A site made of exposed strands beside helices poses a mixed chemical problem. A binder has to satisfy polar backbone groups, cover nonpolar side chains and accommodate nearby charges, all while paying for the water it displaces. Here the target was the nucleoid-associated protein LBJ_3002 from Leptospira borgpetersenii serovar Hardjo-bovis, and the binder was a nanobody. Every structure and outcome came from computer prediction, with nothing measured in a lab.

Target sequence: MLDKIKNLSELLSNMGALREKMEDVKKRIASIRVVGDAGAGMVTVTATGEGQIINVFINKQLFDSDDNKMLEDLVMAATNDALKKAKEATAYEFQAASGGLDFSEISKMFGGNFG

Starting nanobody: QLQLVESGGGLVQAGGSLRLSCTASGFGSVMGWFRQGPGKEREFVASILRSNGQTYYADSVKGRFTISRDNAKNTLYLQMNSLKSEDTAVYYCAASDRYYINGEGYYDYWGKGTRVTVSS

Co-folded model of the target and the binder:
Amino acid sequence: MLDKIKNLSELLSNMGALREKMEDVKKRIASIRVVGDAGAGMVTVTATGEGQIINVFINKQLFDSDDNKMLEDLVMAATNDALKKAKEATAYEFQAASGGLDFSEISKMFGGNFG
Amino acid sequence: QLQLVESGGGLVQAGGSLRLSCTASGFGSVMGWFRQGPGKEREFVASILRSNGQTYYADSVKGRFTISRDNAKNTLYLQMNSLKSEDTAVYYCAASDRYYINGEGYYDYWGKGTRVTVSS
């Protein structure tokens, strides 16, 4: 009886700590800014860690070329590059945060003996 | 293997201005400034893209600090105006070969820092 109460209390404490870490990770991810680049800076796209596009820069020379296909291709390439980098940055932040968690103890408690 | 050397730190009164310099052996795809205040973790301040000069700022310094560069001298600058006691920190110049803006873990080259103290 007493051991089951102590195990439950420890589990609830560990879940609280995990939730705080996950909230911190969410805040850092929301603040991340990455840039996708195509055409050596002719088009750059800025994305957040959550994958939201918040800026598109297109060099005026590209506009003046009157080559709609090239413009469309470079915007697509820069956007995909930004989204890829956002995904990588998010994965890095999650991995860094998980390195501070005692996941083996948490996993043991979820699959452990409460009975 | 970029080498980065900061200078221009010192003691300044609140409300004052200071310009930091970072002499570099070359520029990375992103050049940036970070700072670490007493008892705090290192935080992003500002960055600038090599390709088109686009700049980014932390909310806490926006409107007061200006990042710029002189490509001919391989020098990065941080003009700091309207300084507050909260700006007291060691300021680091940093460079990234990638287009990551404000994540310190993505910067591969770091200077040793220059100390800025803002007195009230």

Residues were numbered sequentially along each chain, not by an antibody scheme. Each variant was built on and compared with the baseline, the best design up to that point.

The first swap, Tyr100Phe in the nanobody's CDR3 loop, left expected binding about the same. Both rings lay against the target's Val34 and Ala89, but only tyrosine hydrogen-bonded to its Glu88. That bond apparently added little, perhaps because water competes for exposed hydroxyls. The baseline kept tyrosine.

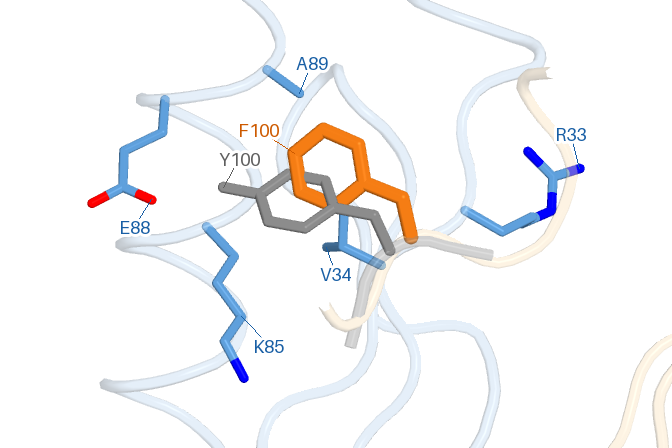
Tyr100Phe is shown with the old side chain gray, the new one orange, and target residues including Val34, Glu88 and Ala89 blue. Dashes in these pictures mark polar contacts in a single prediction; only those that persist from model to model count as bonds in the text.

Leu49Gln, in CDR2, was expected to give a weaker binder. Leucine had rested on Val35 in a target strand, whereas the variant could not be placed reliably. A polar amide probably made a poor partner for valine.

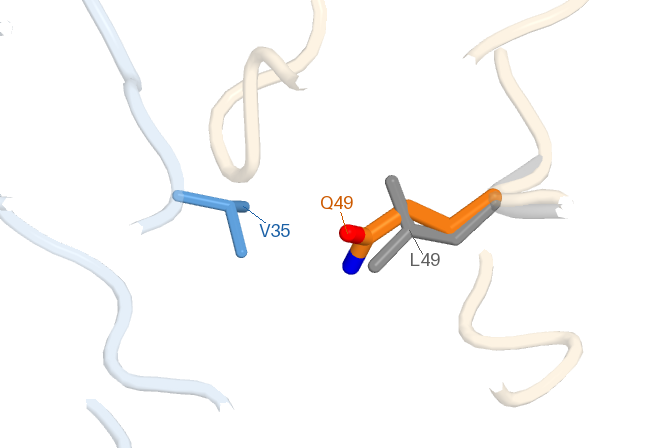
Leu49Gln is laid onto the earlier design's pose beside target Val35.

With Asn52Glu, also in CDR2, predicted binding weakened. Asparagine had hydrogen-bonded to the target's Thr44 and leaned on its Phe57. No dependable complex emerged with glutamate, whose extra length or charge may not have suited that spot.

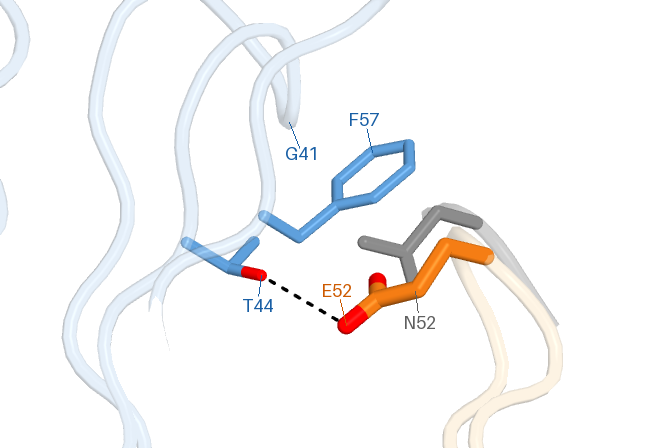
Asn52Glu appears with target Gly41, Thr44 and Phe57.

The CDR3 variant Ile101Ala was expected to be a weaker binder. Isoleucine had made a backbone-to-backbone hydrogen bond with target Arg33 while packing against that residue and Val35. The variant's position was uncertain, but alanine has the same backbone groups, which suggested that the missing side-chain bulk mattered.

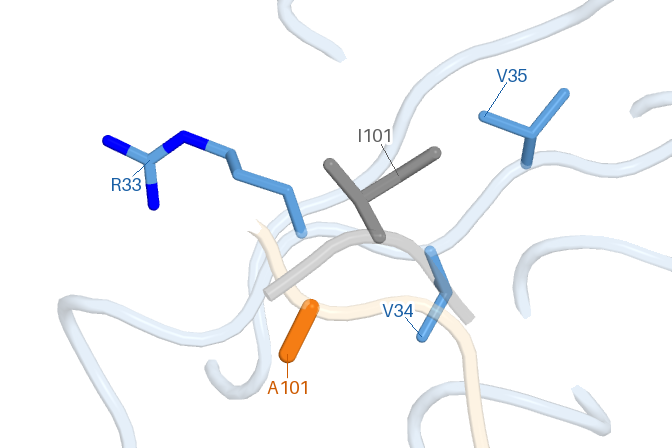
Ile101Ala is drawn with target Arg33, Val34 and Val35.

Ile101Lys lowered expected binding strength and gave no trustworthy arrangement. Lysine has a long carbon chain, but its positive tip may have been unwelcome near the target's Arg33.

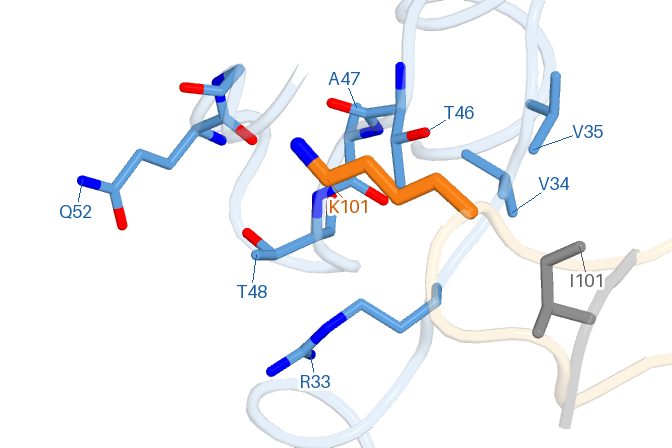
Ile101Lys is superimposed on the earlier design's pose, with target residues including Arg33, Val35 and Thr46.

Ile101Gln likewise made for a weaker predicted binder, with no settled placement. Glutamine is neutral, so charge alone could not account for the trouble at this position.

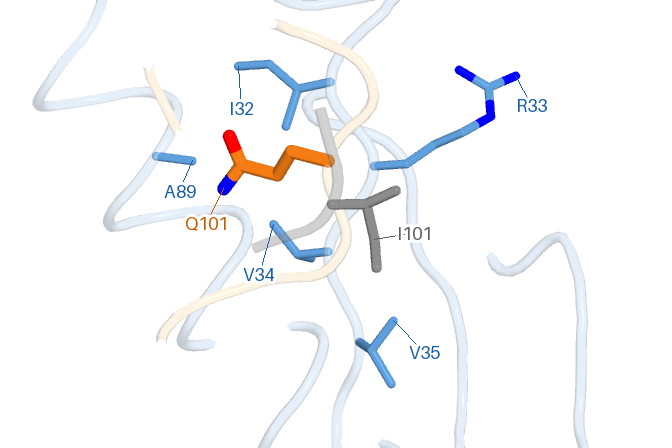
Ile101Gln is shown with target Ile32 through Val35 and Ala89.

For Ile101Glu, the expectation was again a weaker binder. Glutamate could in principle pair with target Arg33, yet no convincing complex formed. Together, these swaps suggested a need for a sizeable nonpolar side chain against the strand, and the starting design remained the baseline.

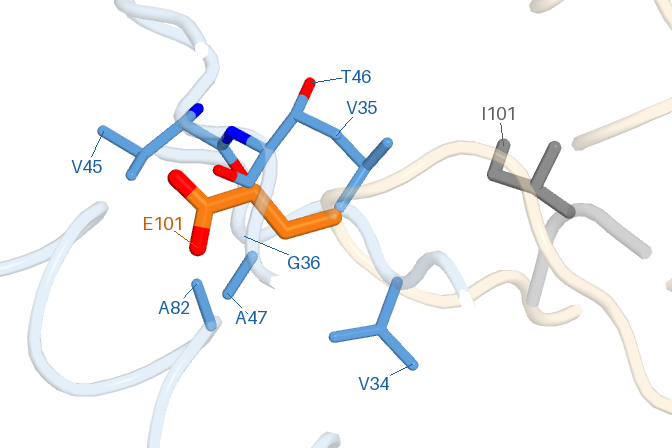
Ile101Glu is laid onto the earlier design's pose near target Val34, Val35 and Thr46.

Gly103Ile, further along CDR3, was expected to be a stronger binder. Glycine had made no consistent contact, whereas isoleucine reached the target's Ile32 and the helical residues Ala89 and Tyr92. The nanobody's Tyr106 lost its packing against Ala89, but covering this nonpolar patch seemed to more than compensate. This variant became the baseline.

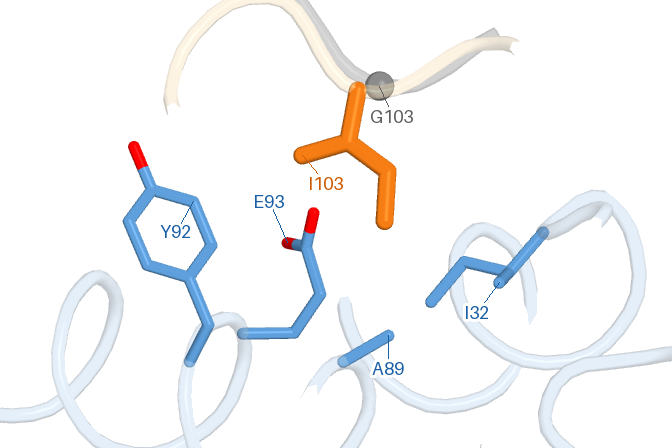
Gly103Ile appears with target Ile32, Ala89, Tyr92 and Glu93.

On this baseline, Ile101Gln was expected to be a far weaker binder. Isoleucine had spanned target Arg33, Val34 and Val35, and without it the nanobody had no reliable placement. The added packing at position 103 evidently could not stand in for it.

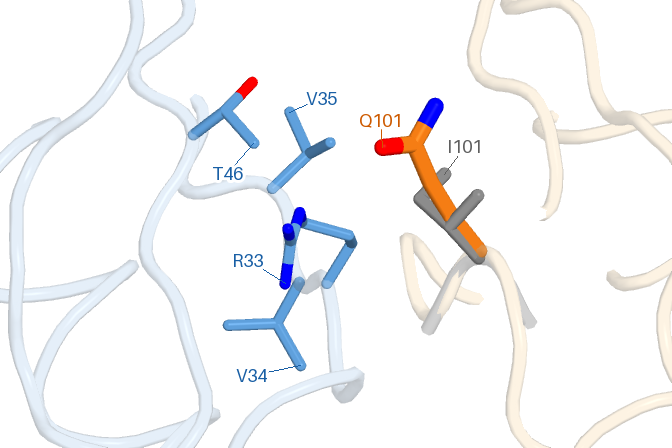
Ile101Gln is drawn with target Arg33, Val34, Val35 and Thr46.

Combining Asn52Phe with Asn102Glu gave a far weaker predicted binder. In the baseline, Asn52 had bonded to target Thr44, while Asn102 had bonded to the backbone of target Ser31 and Arg33. Neither new side chain normally donates hydrogen bonds, a possible cause, but the complex was uncertain and neither swap could be singled out.

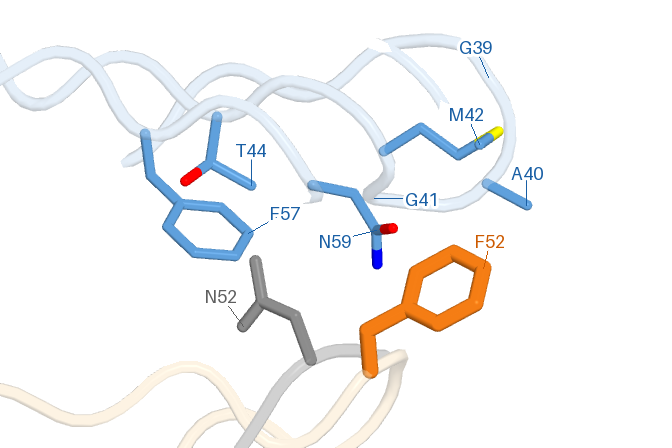
Asn52Phe is shown with target residues including Gly41, Thr44 and Phe57.

Tyr56Trp with Asn102Arg was also expected to bind far more weakly. Tyr56, at the end of CDR2, had covered the target's Val35 and Thr46 and hydrogen-bonded to the latter. Both replacements were larger and might have crowded the strands, though there was no dependable structure to show whether either did.

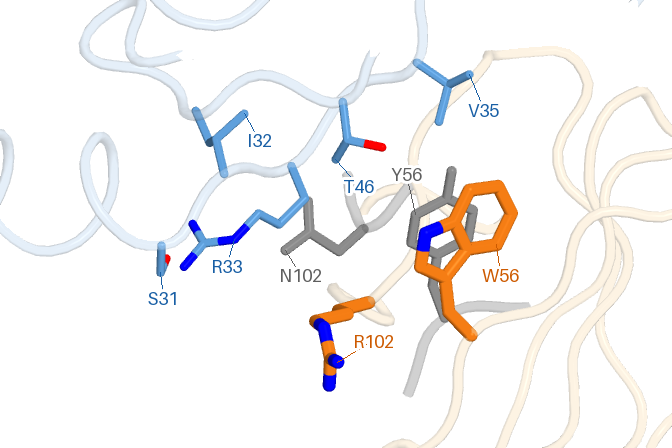
Tyr56Trp and Asn102Arg appear with target Ser31, Ile32, Arg33, Val35 and Thr46.

Leu49Tyr was expected to be a weaker binder. Tyrosine kept the contact with target Val35, reached Thr44 and hydrogen-bonded to Asp37, while the nanobody's Gln54 gained contact with target Phe57. However, the nanobody's Tyr99 lost its packing against Val35 and Asp37. The larger ring seemed to have gained its contacts at the expense of a more useful neighbour.

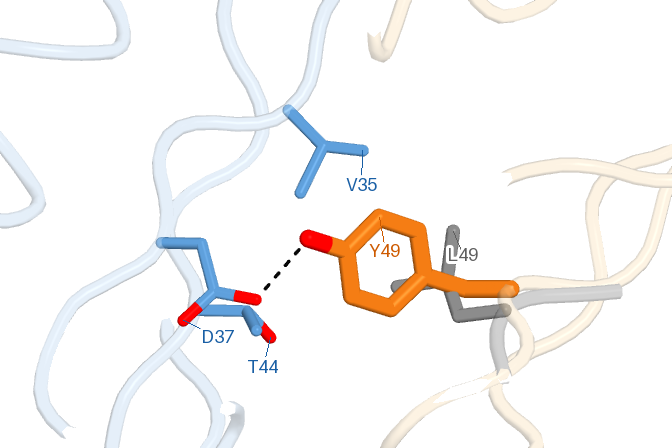
Leu49Tyr is drawn with target Val35, Asp37 and Thr44.

The CDR2 pair Leu49Ile and Ser51Arg weakened predicted binding. Serine had only grazed the target's Asp37, Ala40 and Gly41, whereas arginine lay against Ala40 and Gly41 and bonded to the Ala40 backbone. Isoleucine, branching closer to the backbone than leucine, nearly lost touch with target Val35. That loss may have outweighed the gain, although the swaps were not tested separately.

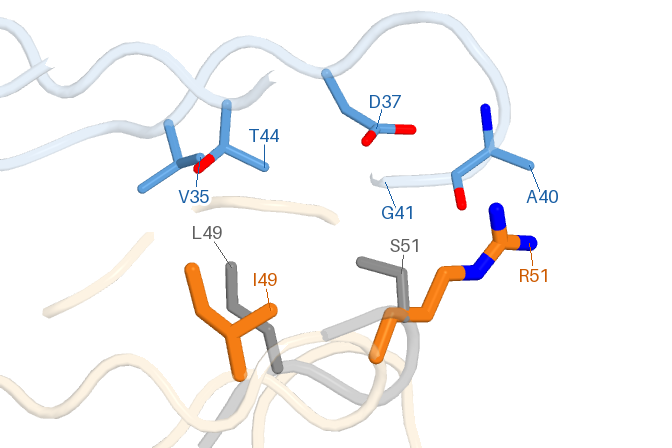
Leu49Ile and Ser51Arg are shown with target Val35, Asp37, Ala40 and Gly41.

Ser51Val produced what was expected to be a stronger binder. Valine settled against target Gly41, which serine had merely brushed. Glycine leaves its backbone accessible, and a compact nonpolar group plausibly fitted that surface well. Val51 joined Ile103 in the baseline.

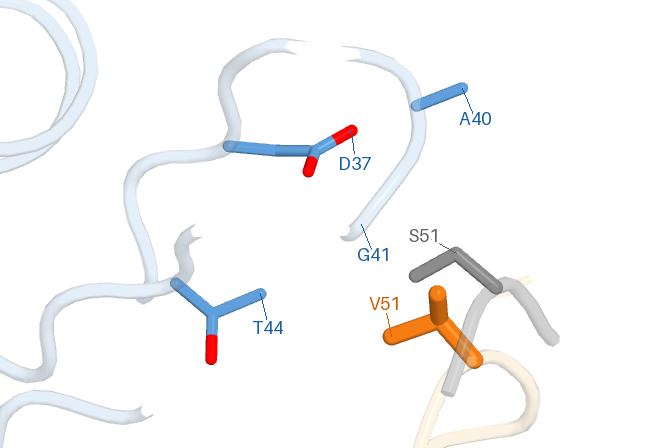
Ser51Val appears with target Asp37, Ala40, Gly41 and Thr44.

With Asn102Thr and Tyr106Phe together, the nanobody was expected to bind more strongly. Threonine kept the hydrogen bond to the target's Arg33 backbone but gave up Ser31 and Ile32, and phenylalanine met target Tyr92 as tyrosine had. Elsewhere, Ile103 gained contact with target Glu93, and Tyr100 lost contact with target Val34. These shifts did not clearly explain the gain, and neither swap could claim it alone. Both entered the baseline.

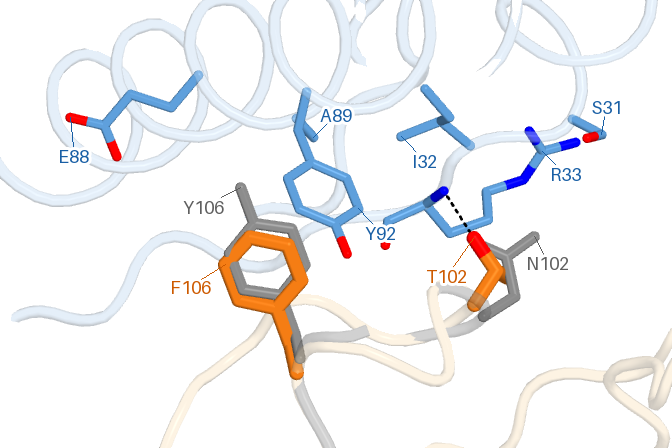
Asn102Thr and Tyr106Phe are drawn with target residues including Ser31, Arg33 and Tyr92.

Tyr56Asn with Gly105Leu was expected to be a weaker binder. Asparagine only skimmed target Arg33 and Thr46, losing tyrosine's packing and hydrogen bond, although the nanobody's Gln54 now bonded to Thr46. Leucine reached target Tyr92, but the nanobody's Phe106 came off that ring and its Ile103 left target Glu93. The new contacts probably replaced better ones.

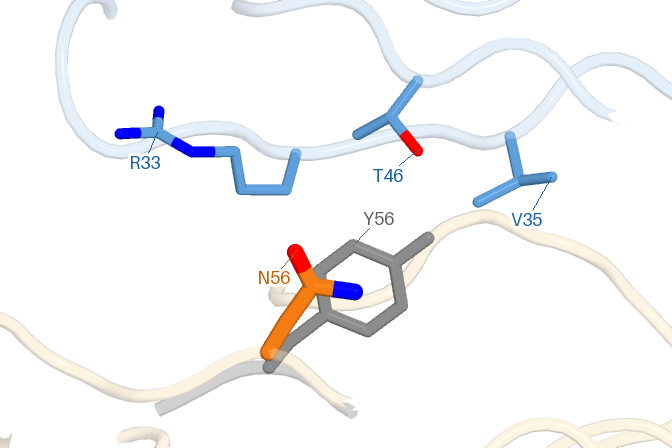
Tyr56Asn is shown with target Arg33, Val35 and Thr46.

Leu49Asp plus Ile101Val made a far weaker binder in prediction, with no credible placement. Both original side chains had touched target Val35. Aspartate would bring a charge to that nonpolar surface and valine would cover less of it, so either or both could have been responsible.

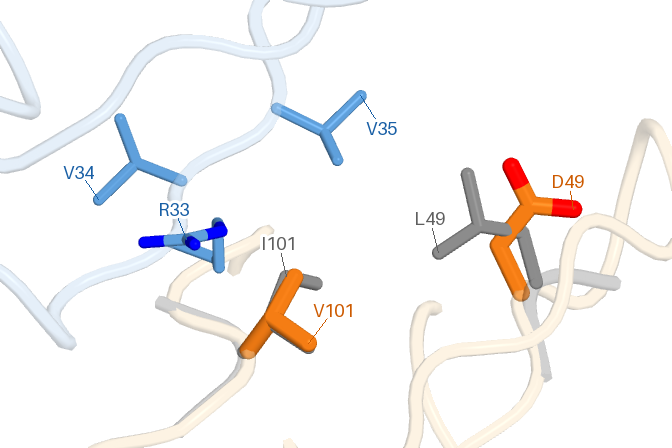
Leu49Asp and Ile101Val appear with target Arg33, Val34 and Val35.

Val51Ser, a return to the starting residue, was expected to be a weaker binder. Contact with target Gly41 became marginal, and a hydrogen bond gained between the nanobody's Gln54 and target Thr44 did not make up the difference. This supported the inference that valine's packing mattered, and the baseline kept it.

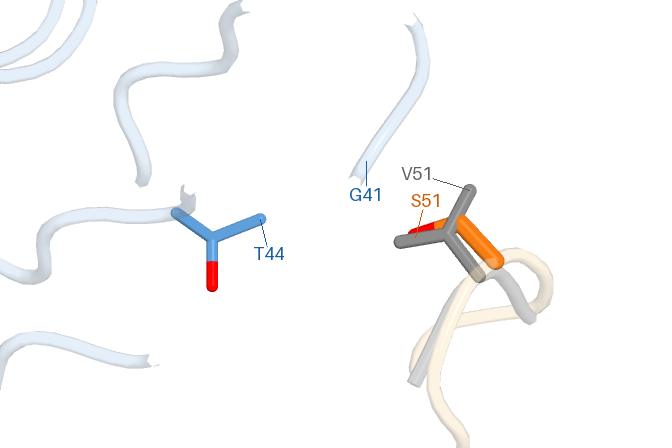
Val51Ser is drawn with target Gly41 and Thr44.

The best design overall carried Ser51Val, Asn102Thr, Gly103Ile and Tyr106Phe. Its interface was modelled with confidence, and it was expected to be a far stronger binder than the start.

Final nanobody: QLQLVESGGGLVQAGGSLRLSCTASGFGSVMGWFRQGPGKEREFVASILRVNGQTYYADSVKGRFTISRDNAKNTLYLQMNSLKSEDTAVYYCAASDRYYITIEGFYDYWGKGTRVTVSS

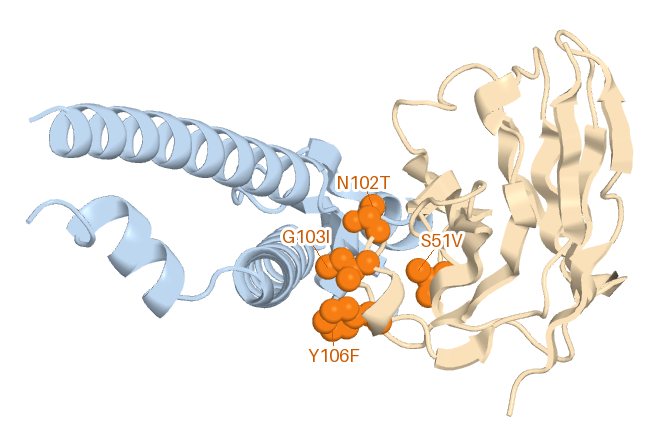
The whole final complex is shown with the target pale blue, the binder pale orange, and side chains that differ from the start as orange spheres.

The predictions favored a binder whose CDR3 paired with the target's strand, backbone to backbone, through Tyr99 with target Val35 and Ile101 with target Arg33. Around that pairing they favored nonpolar cover for Val35, from isoleucine at binder position 101, leucine at 49 and tyrosine at 56, which also bonded to target Thr46. On the target's helix, they favored isoleucine at binder position 103 against Ala89 and Tyr92, flanked by aromatic rings at 100 and 106 whose hydroxyls appeared dispensable. Compact side chains completed the interface, with Val51 on target Gly41, Asn52 bonding to target Thr44, and Thr102 bonding to the target's Arg33 backbone.

The predictions disfavored small, polar or charged residues at binder position 101, glutamine or a bulky ring at 49, and glutamate at 52. Long charged residues at 102 and replacements for Tyr56 also looked unfavorable, though they were seen only in paired swaps. Added contacts tended not to improve predicted binding when they came at the cost of existing packing on the target's Val35.